Redesigning a nanobody against an Empedobacter carrier domain-containing protein, one mutant at a time

The target here is a carrier domain-containing protein from Empedobacter, possibly one domain of a longer chain. The binder is a nanobody, a single antibody domain that grips mainly through three loops, CDR1 to CDR3. Everything below, structures and outcomes alike, was computed from predicted complexes rather than measured, so whether any of these designs binds in reality is unknown.

Target sequence: MTLTDSIGKIITEIKYCYNPENKYGLQEFESFIKIDNDKLIQIPYFPTEEWNESETLKKFELARKVESKLIELILNLKIINYHFKYFENELDEMEKAIIELENGLYITEKNGPFGLTDVDLHSMHTIEFLKLKENIESEFEIKPLIIQ

Starting nanobody: QVQLQESGGGLVQPGGSLRLSCAASGFTVDRSIVGWFRQAPGKEREFVAASRPRIRTTNYADSVKGRFTISTDNAKNTVYLQMNSLNSGDTAVYYCAALVAQYDSSGNFVRRTYWGQGTQVTVSS

The two are predicted to dock like this:
């Protein structure tokens, strides 16, 4: 399944994992998103990203179900678009996409330096997202996967 | 194969200076997030400094701001930590670290963390 195929699909489950082998240095925080009660995705780095299906399923099975008000807000929302950050016209491969959901909600993964602390799902509404795009430095640009 | 090798540690008097180096291989420092952590005896490893060279950003722990400077040399694929005005609280093993975005063996794009073996810095009179 491509990222384009996920547009209009409904988020039905979210789980997190972190790799305990990296607990002292740099914890790999990964969000796993089940759509339409079926397919698994992660928050992508690339417009063209694909995942190894069996490996992604293994990680999802080990991941923790997280109880939070943010997760409750996200469930059963449709995916509207993905937004990718560019630096000097080149994709920023160190940043994951911002997922646009219905009802003007946007979600992404946030990290502190090296992702050790403050790693979490973060949300913003449309006005905050538009301010982010408006205030971004000129070397940066945020572009959608689906152009209207 | 990603590898990080620190050097430049040693014994220094209070108020002195040292420069740590971290030679990197298997990835490009310019396109990663690189940094330094330290661990004093009996304490947890703590963040010191980080850089994302491509976008020219740096970040420092409050305890070292104004005294330490992280930098990189893209031609040598090397990360540096210039440490000035050292005091006994800076005595620790210093570790180079890198957050590298890459494909894993299964073909998934991931961010992976790599550590050096550490270099000892001792500040004593």
């Amino acid at each position: 399944m491509t990222l384009t195929d996920s547009i209009g699909k409904i988020i039905t489950e979210i789980k997190y994992c972190y790799n305990p082998e990296n607990k002292y240095g740099l914890q790999e925080f990964e969000s796993f998103i089940k759509i339409d009660n079926d397919k698994l995705i992660q928050i992508p780095y690339f417009p063209t990203e694909e995942w190894n299906e069996s490996e992604t399923l293994k990680k999802f099975e080990l991941a923790r179900k997280v109880e939070s008000k943010l997760i409750e807000l996200i469930l059963n929302l449709k995916i509207i678009n993905y937004h990718f950050k560019y630096f000097e016209n080149e994709l920023d491969e160190m940043e994951k996409a911002i997922i646009e959901l219905e009802n003007g909600l946007y979600i992404t993964e946030k990290n502190g330096p090296f992702g050790l602390t403050d790693v979490d799902l973060h949300s913003m509404h449309t006005i905050e997202f538009l301010k982010l795009k408006e205030n971004i430095e000129s070397e940066f640009e945020i572009k959608p996967l689906i152009i209207q | 194969q990603v590898q990080l090798q620190e050097s430049g540690g040693g014994l220094v008097q209070p108020g002195g200076s040292l420069r740590l180096s971290c030679a990197a291989s298997g990835f490009t420092v310019d396109r990663s997030i690189v940094g330094w952590f330290r661990q004093a005896p009996g304490k947890e490893r703590e963040f010191v400094a980080a850089s994302r060279p491509r976008i020219r950003t740096t970040n420092y722990a409050d305890s070292v701001k104004g005294r330490f400077t992280i930098s990189t040399d893209n031609a040598k694929n090397t990360v540096y930590l210039q440490m000035n005005s050292l005091n006994s609280g800076d005595t620790a093993v210093y570790y180079c670290a890198a957050l590298v975005a890459q494909y894993d063996s299964s073909g998934n794009f991931v961010r992976r963390t790599y550590w050096g073996q550490g270099t000892q810095v001792t500040v004593s009179s």

Residues are numbered sequentially along each chain as shown, so the nanobody's numbers may differ from standard antibody schemes.

The nanobody sits over a surface that mixes acid and grease. One stretch of the target, from Glu88 to Glu95, is crowded with acidic side chains. Around it lie Phe87, Met94, Phe114 and Phe140, and further along come Tyr45, Phe46, Trp51 and the basic Lys59. In the starting design, Arg31 in CDR1 and Arg52, Arg54 and Arg56 in CDR2 all paired with target acids, while Ile55 rested against the target's Phe87 and Phe140. CDR3 reached across to Tyr45 and Trp51. Each mutant below was built on the best design so far, called the parent.

The first mutant carried Ile33Asn/Arg111Lys. Ile33, in CDR1, lay against the target's Met94 and Phe114. Arg111, late in CDR3, leaned on the target's Tyr45 and hydrogen-bonded to it. The predicted change in binding was an increase, and the mutant became the new parent. Asn33 only grazed its surroundings, and Arg54 lost its salt bridge with the target's Glu93. Lys111, however, touched both Tyr45 and Met94, and its side chain hydrogen-bonded to the backbone of Met94. That new hold may have outweighed the losses, though the two changes were never separated.

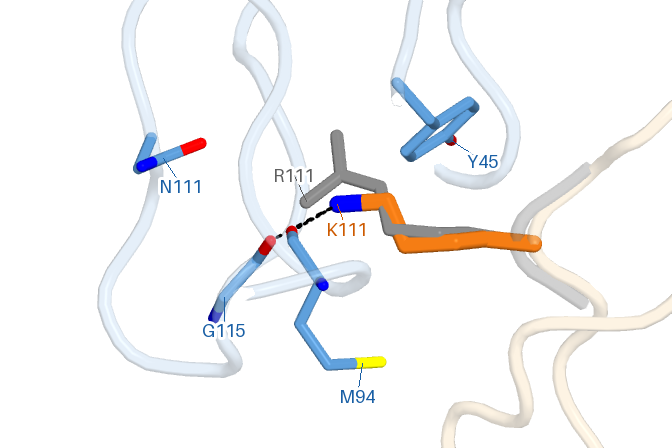
Close-up of Arg111Lys near the target's Tyr45 and Met94, with the old side chain in gray, the new one in orange and the target's residues in blue. Here and below, any dashes link polar atoms that lie close in one sampled model; only those that persist from model to model count as bonds in the text.

Next came a single change, Asn108Met, in the middle of CDR3. Asn108 lay against the target's Trp51, and its side chain hydrogen-bonded to the backbone of Asn52. Asn108Met seemed to enhance the predicted affinity, and it was carried forward. Met108 settled among the target's Phe32, Gln42, Trp51, Thr56 and Lys59. Nearby, the backbones of Phe109 and Lys111 gained hydrogen bonds to the target's Gln42 and Glu30, while Ser106 let go of Asn52. A long, flexible, apolar side chain probably suits the neighborhood of Phe32 and Trp51 better than a short polar one.

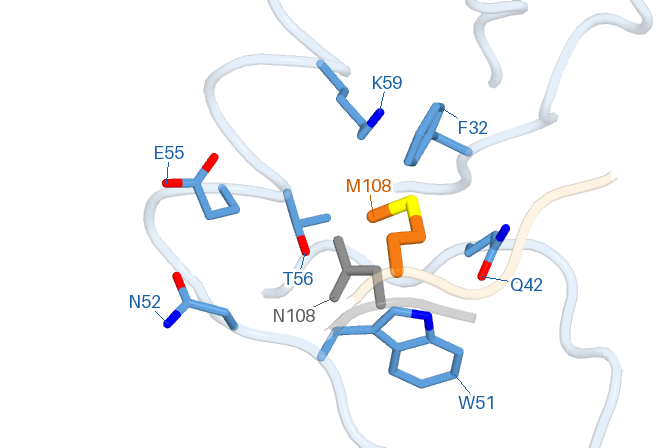
Close-up of Asn108Met, with the target's Phe32, Gln42, Trp51, Thr56 and Lys59 among the residues drawn.

Two loops changed in Asn33Asp/Arg56Glu. Asn33 in CDR1 rested on the target's Phe114. Arg56 in CDR2 lay against Phe87 and formed a salt bridge with Glu88. Consider the pair together: it tended to worsen the predicted binding, and the parent stayed. Asp33 touched Met94 as well as Phe114, but Glu56 had no lasting contact. The whole pose shifted, and Arg52 exchanged its salt bridge with the target's Asp92 for one with Glu95. Putting negative charge on a binder that faces so many acids is a likely cause, though the share of each change is unknown.

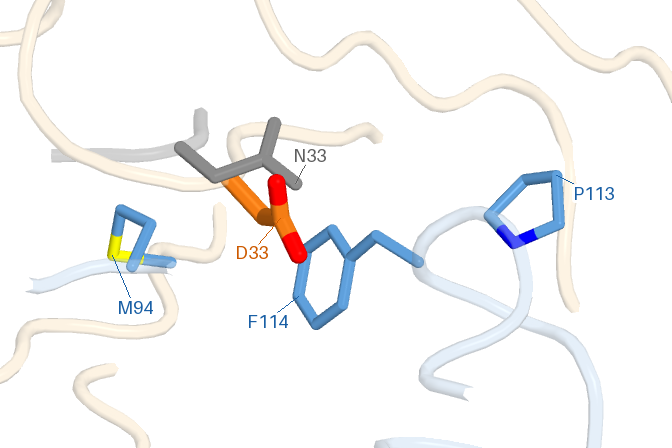
Close-up of Asn33Asp beside the target's Met94, Pro113 and Phe114.

The following mutant was Val34Phe/Lys111Asn. Val34, in CDR1, only brushed the target's Phe114. Lys111 did far more: its backbone hydrogen-bonded to Glu30 and Tyr45, and its side chain lay on Tyr45 and hydrogen-bonded to the backbone of Met94. Together the changes weakened the predicted binding, so they were dropped. Phe34 touched no more than valine had. Asn111 still met Tyr45 and Met94, but the backbone hydrogen bonds and the one to Met94 were gone. Asparagine's shorter, uncharged side chain may simply be a poorer anchor here, although Val34Phe cannot be ruled out as a contributor.

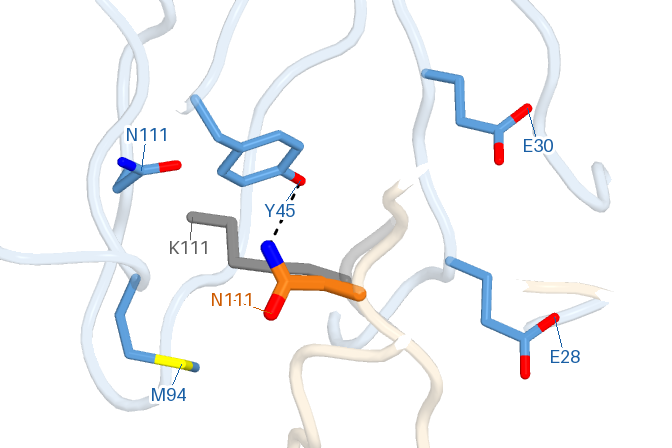
Close-up of Lys111Asn, with the target's Glu28, Glu30, Tyr45 and Met94 among the residues drawn.

In Leu99Gln/Phe109Tyr, both changes fell in CDR3. Leu99 sat against the target's Met94 and Phe114. Phe109 lay on Tyr45, Phe46 and Glu93, with its backbone hydrogen-bonded to Gln42. The pair appeared inconsequential for predicted binding, and the parent was kept. Gln99 held the same neighbors, and Tyr109 kept everything except Glu93. Tyrosine preserves the aromatic ring, which may be why the swap at 109 was tolerated.

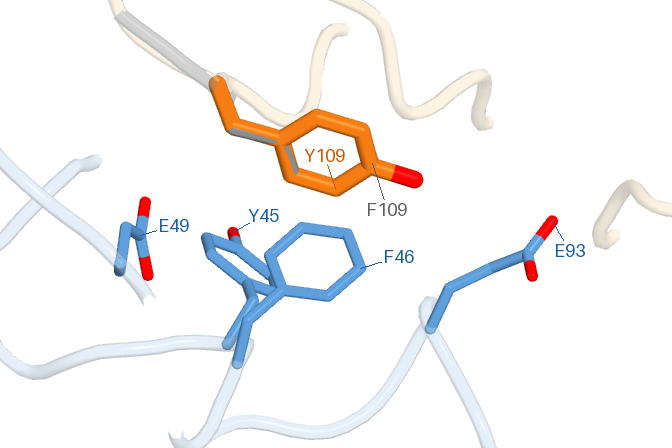
Close-up of Phe109Tyr with the target's Tyr45, Phe46, Glu49 and Glu93.

A triple mutant followed: Arg52Gln/Leu99Tyr/Asp104Glu. Arg52 in CDR2 paired with the target's Asp92 and lay on Met94. Leu99 still touched Met94 and Phe114, and Asp104, in CDR3, formed a salt bridge with Lys59. With these changes, the binder was expected to hold the target far less tightly than the parent, which remained in place. Gln52 merely skimmed Phe114, and Tyr99 kept Met94 but lost Phe114. Glu104 preserved the salt bridge with Lys59. Replacing a charged arginine with neutral glutamine opposite Asp92 offers a plausible reason, but the three changes arrived together.

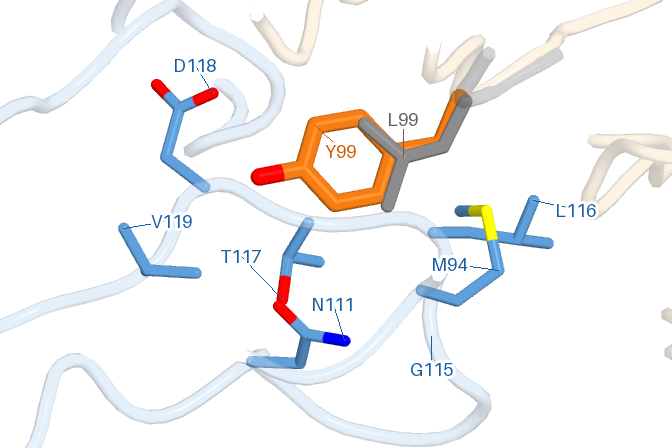
Close-up of Leu99Tyr, with the target's Met94, Asn111, Gly115 and Leu116 among the residues drawn.

Arg31Asn/Leu99Ile/Lys111Ile touched both CDR1 and CDR3. Arg31 formed salt bridges with the target's Glu90 and Glu93, Leu99 rested on Met94 and Phe114, and Lys111 held its position by Glu30, Tyr45 and Met94. The predicted change in binding was a decrease, and a large one, so none of this was carried forward. Asn31 made no lasting contact at all. Ile99 matched leucine's contacts, while Ile111 kept only its place against Tyr45. The loss of positive charge at 31 and 111, facing an acidic target, probably mattered, in proportions the model leaves open.

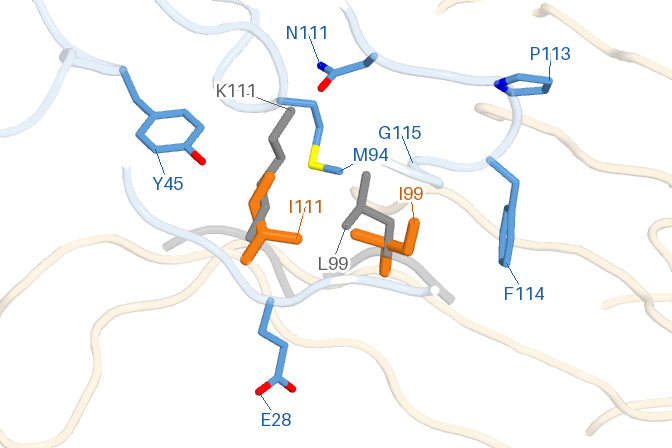
Close-up of Lys111Ile and Leu99Ile, with the target's Tyr45, Met94, Pro113 and Phe114 among the residues drawn.

Then came Arg54Leu/Tyr103Ile/Lys111Arg. Arg54, in CDR2, formed salt bridges with the target's Glu90 and Asp92, and its side chain hydrogen-bonded to the backbone of Glu90 and Leu91. Tyr103, in CDR3, just brushed Phe46, and Lys111 sat as before. The trio seemed to diminish the modelled affinity by a wide margin, and the parent stood. Leu54 made only glancing contacts, and Ile103 made none that lasted. Arg111 kept its side-chain hold on Met94 and hydrogen-bonded to Tyr45, but lost the backbone hydrogen bonds. Leucine at 54 gave up the charge without finding a firm contact in exchange, which may explain part of the drop.

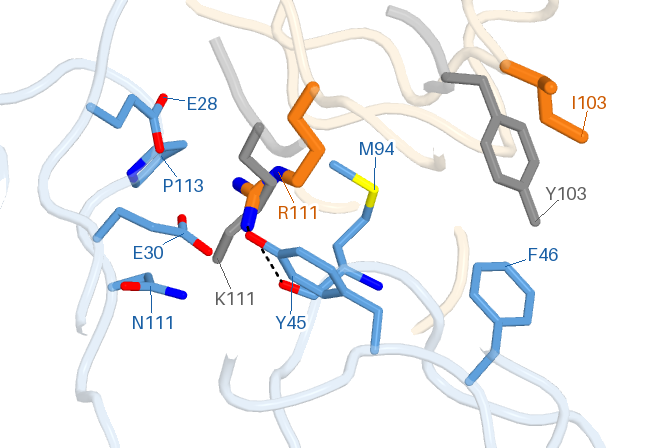
Close-up of Lys111Arg and Tyr103Ile, with the target's Glu28, Glu30, Tyr45, Phe46 and Met94 among the residues drawn.

Arg112His was a lone change near the end of CDR3, where Arg112 sat close to the target's Lys59, like charge near like. Consider its effect: it tended to leave the predicted binding alone, and the parent was retained. His112 rested on the target's Glu28 instead. Over in CDR2, Arg54 lost its hydrogen bonds to the backbone of Glu90 and Leu91 but gained contact with Phe87. Easing the charge clash near Lys59 may have been offset by that loosening.

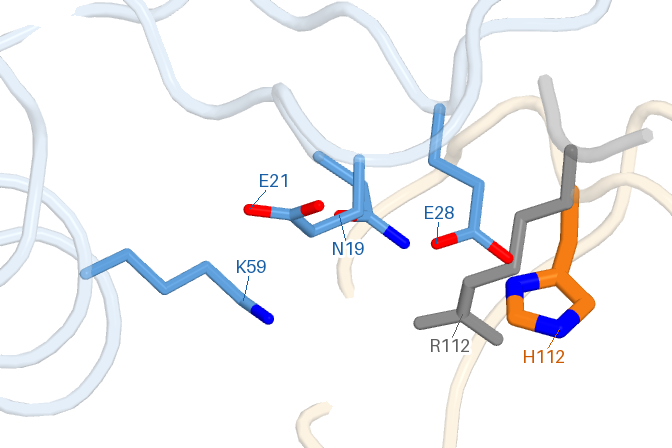
Close-up of Arg112His with the target's Asn19, Glu21, Glu28 and Lys59.

The next mutant was Ala50Phe/Val110Lys. Ala50, in CDR2, lay against the target's Phe114, and Val110, in CDR3, lay against Glu30. The changes weakened the predicted binding and were set aside. Phe50 reached Pro113 as well as Phe114, but Lys110 ended up near Lys59. Asn33 lost Phe114, Met108 lost Trp51, and the backbone of Phe109 lost its hydrogen bond to Gln42. Repulsion between the two lysines is one possible cause, though the bulkier Phe50 may also have played a part.

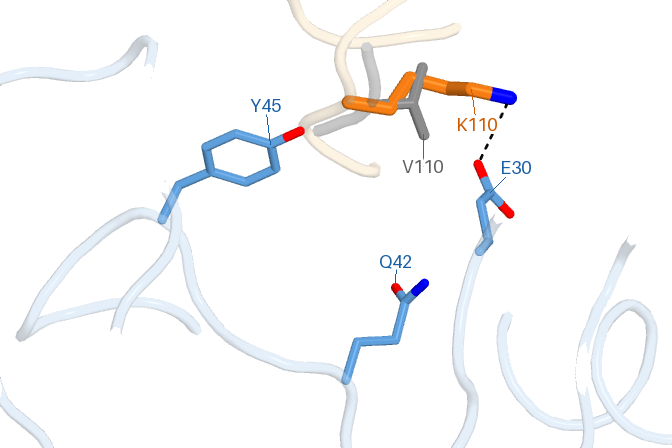
Close-up of Val110Lys with the target's Glu30, Gln42 and Tyr45.

Met108Glu returned to the middle of CDR3 on its own. Met108 was nestled among Phe32, Gln42, Trp51, Thr56 and Lys59. The change appeared detrimental to predicted binding, so methionine stayed. Glu108 formed a salt bridge with the target's Lys59 but gave up the other contacts. Asp104 lost its own salt bridge with that lysine, and the backbone of Phe109 let go of Gln42. A charged side chain is probably a poor match for the greasy surroundings that methionine had filled.

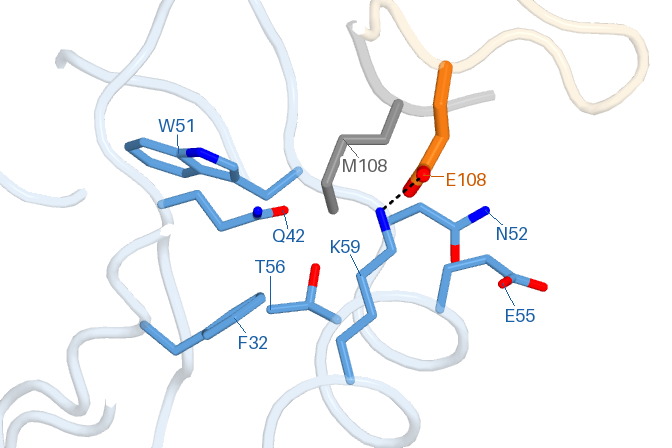
Close-up of Met108Glu, with the target's Phe32, Gln42, Trp51, Thr56 and Lys59 among the residues drawn.

Asn33Leu/Arg54Trp/Thr113Ala spanned all three loops. Asn33 rested on the target's Phe114, Arg54 was bound up with Glu90, Leu91 and Asp92, and Thr113, at the end of CDR3, only grazed Leu26. This binder was expected to bind the target more tightly than the parent, and it took the parent's place. Leu33 lay on Pro113 and Phe114. Trp54 gave up the salt bridges but spread over Phe87, Glu90 and Asp92. Ala113 touched Leu26 and Glu28, with a backbone hydrogen bond to Glu28. Arg52 also regained a salt bridge with Glu95. Larger apolar surfaces against Phe87 and Phe114 may account for the gain, but no single change can claim it.

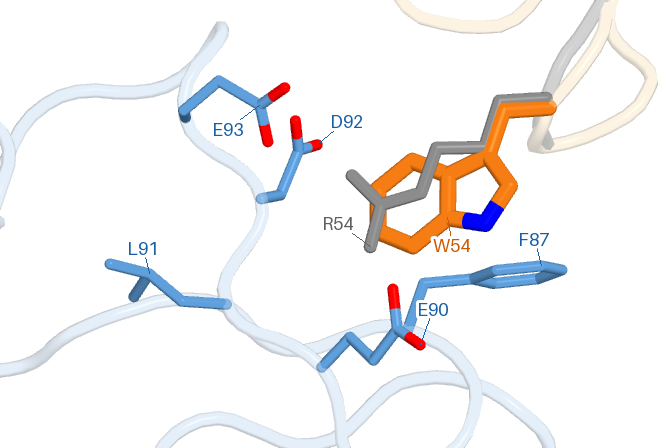
Close-up of Arg54Trp with the target's Phe87, Glu90, Leu91, Asp92 and Glu93.

Gly35Asp/Ile55Thr/Arg112Gln came next. Gly35, in CDR1, had no lasting contact with the target. Ile55, in CDR2, lay against Phe87 and Phe140, and Arg112 skimmed Glu28. The predicted change in binding was a decrease, again a large one, and the parent held. Thr55 kept both phenylalanines, and Gln112 rested on Glu28. Asp35 brushed Leu26 and Phe114, while Trp54 slid from Phe87 to Met94 and Arg31 lost Glu93. An acid placed beside apolar Leu26 and Phe114 is a reasonable suspect, not a proven one.

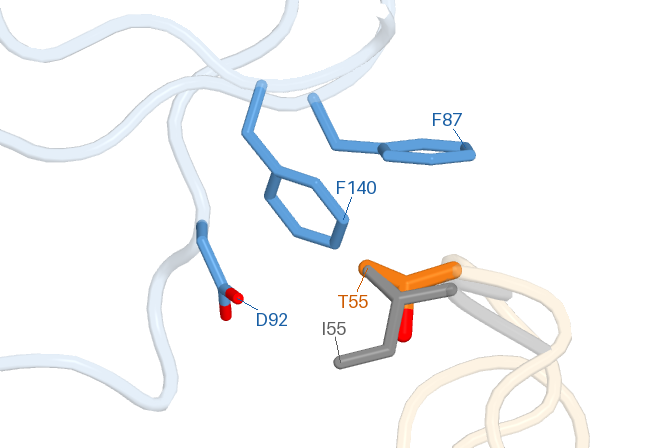
Close-up of Ile55Thr with the target's Phe87, Asp92 and Phe140.

In Leu33Tyr/Ala101Tyr/Lys111His, aromatic rings went in at every changed site. Leu33 lay on Pro113 and Phe114, Ala101 in CDR3 touched Glu93, and Lys111 kept its contacts with Glu30, Tyr45 and Met94. The trio seemed to diminish the computed affinity and was not kept. Tyr33 added Met94 to its neighbors, and Tyr101 moved to Tyr45 and Met94. His111 hydrogen-bonded to Tyr45 and kept its backbone tie to Glu30, but lost its hold on Met94. With contacts both gained and lost, the interface does not clearly explain the result.

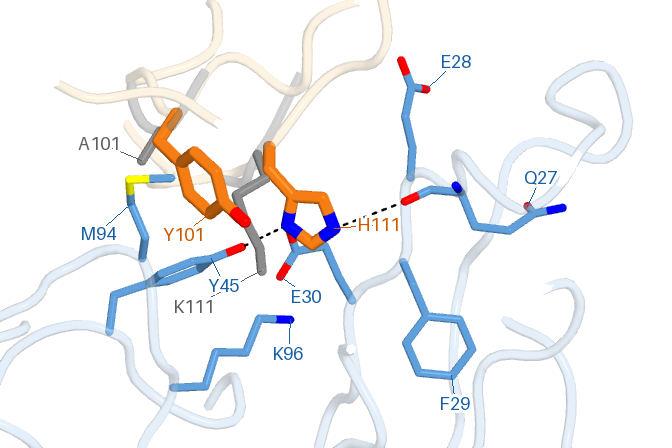
Close-up of Lys111His and Ala101Tyr, with the target's Phe29, Glu30, Tyr45 and Met94 among the residues drawn.

Leu33Tyr appeared again in Leu33Tyr/Asp104Glu/Phe109Leu. Leu33 sat on Pro113 and Phe114, Asp104 paired with Lys59, and Phe109 lay on Tyr45, Phe46 and Glu93. The combination tended to worsen the predicted binding considerably, leaving the parent unchanged. Tyr33 touched Met94 and Phe114, and Glu104 kept its salt bridge. Leu109 held Tyr45 and Phe46 but lost Glu93. Losing the aromatic ring beside Tyr45 and Phe46 may have hurt, although the contacts alone hardly account for so large a fall.

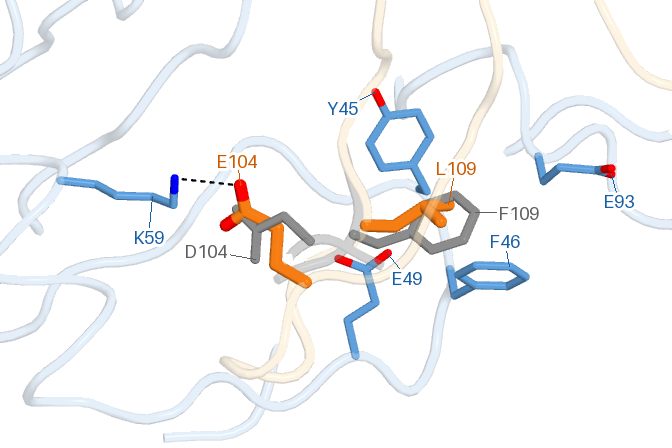
Close-up of Phe109Leu and Asp104Glu with the target's Tyr45, Phe46, Glu49, Lys59 and Glu93.

Leu99Ile was then tried alone. In this parent, Leu99 rested on the target's Leu26 and Met94. The change had no real effect on predicted binding, and leucine was kept. Ile99 touched the same residues, as might be expected of two apolar side chains of equal size.

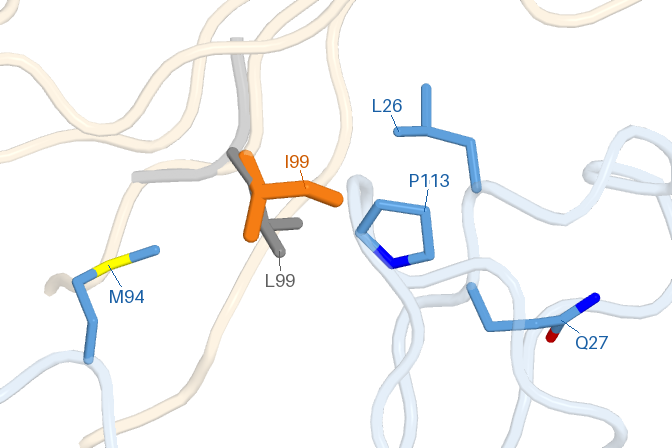
Close-up of Leu99Ile with the target's Leu26, Gln27, Met94 and Pro113.

The last mutant was Arg31Thr/Trp54Gly. Arg31 held salt bridges with Glu90 and Glu93, and Trp54 covered Phe87, Glu90 and Asp92. The pair appeared detrimental to predicted binding, and the parent survived. Thr31 only grazed Met94, and Gly54 scarcely reached Phe87. Losing a charge and a broad aromatic surface together is a sensible explanation, though the changes were not tested apart.

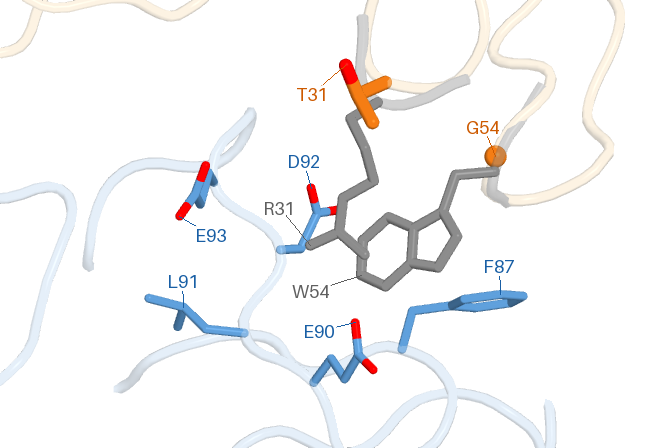
Close-up of Trp54Gly and Arg31Thr with the target's Phe87, Glu90, Leu91, Asp92 and Glu93.

The overall best was therefore the mutant that brought in Leu33, Trp54 and Ala113, on top of the earlier Met108 and Lys111. It was predicted to bind far better than the starting design, with a confidently modelled interface.

Final nanobody: QVQLQESGGGLVQPGGSLRLSCAASGFTVDRSLVGWFRQAPGKEREFVAASRPWIRTTNYADSVKGRFTISTDNAKNTVYLQMNSLNSGDTAVYYCAALVAQYDSSGMFVKRAYWGQGTQVTVSS

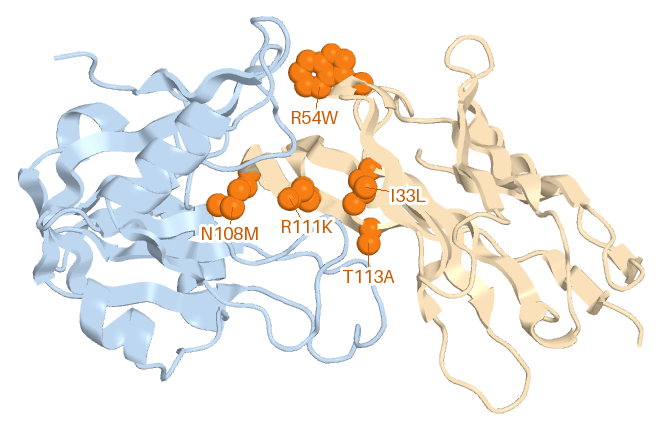
The whole final complex, with the target in pale blue, the binder in pale orange and the side chains that differ from the start as orange spheres.

What does this target want from a binder? The clearest lesson concerns position 108, where single changes isolated the effect: the predictions favor a long apolar side chain, methionine, among the target's Phe32, Trp51 and Lys59, over asparagine or glutamate. Against the acidic stretch from Glu88 to Glu95, they favor arginine at 31, 52 and 56. Every mutant that replaced one of these was predicted to be worse, though always alongside other changes. Position 54 did best with tryptophan, which covers Phe87. Arginine served earlier, while leucine and glycine appeared only in weaker combinations.

Leucine at 33 suits Pro113 and Phe114, but its benefit was never isolated, and aspartate and tyrosine there featured only in losing groups. Position 109 seems to want an aromatic ring beside Tyr45 and Phe46, and position 111 a lysine that can reach Met94; both readings rest on combined changes. Position 99 is more forgiving, since isoleucine matched leucine, and 112 accepted histidine. The things to avoid, as far as the predictions go, are acidic side chains facing the target's acids or its greasy patches, extra positive charge near Lys59, and small side chains where a broad contact is needed.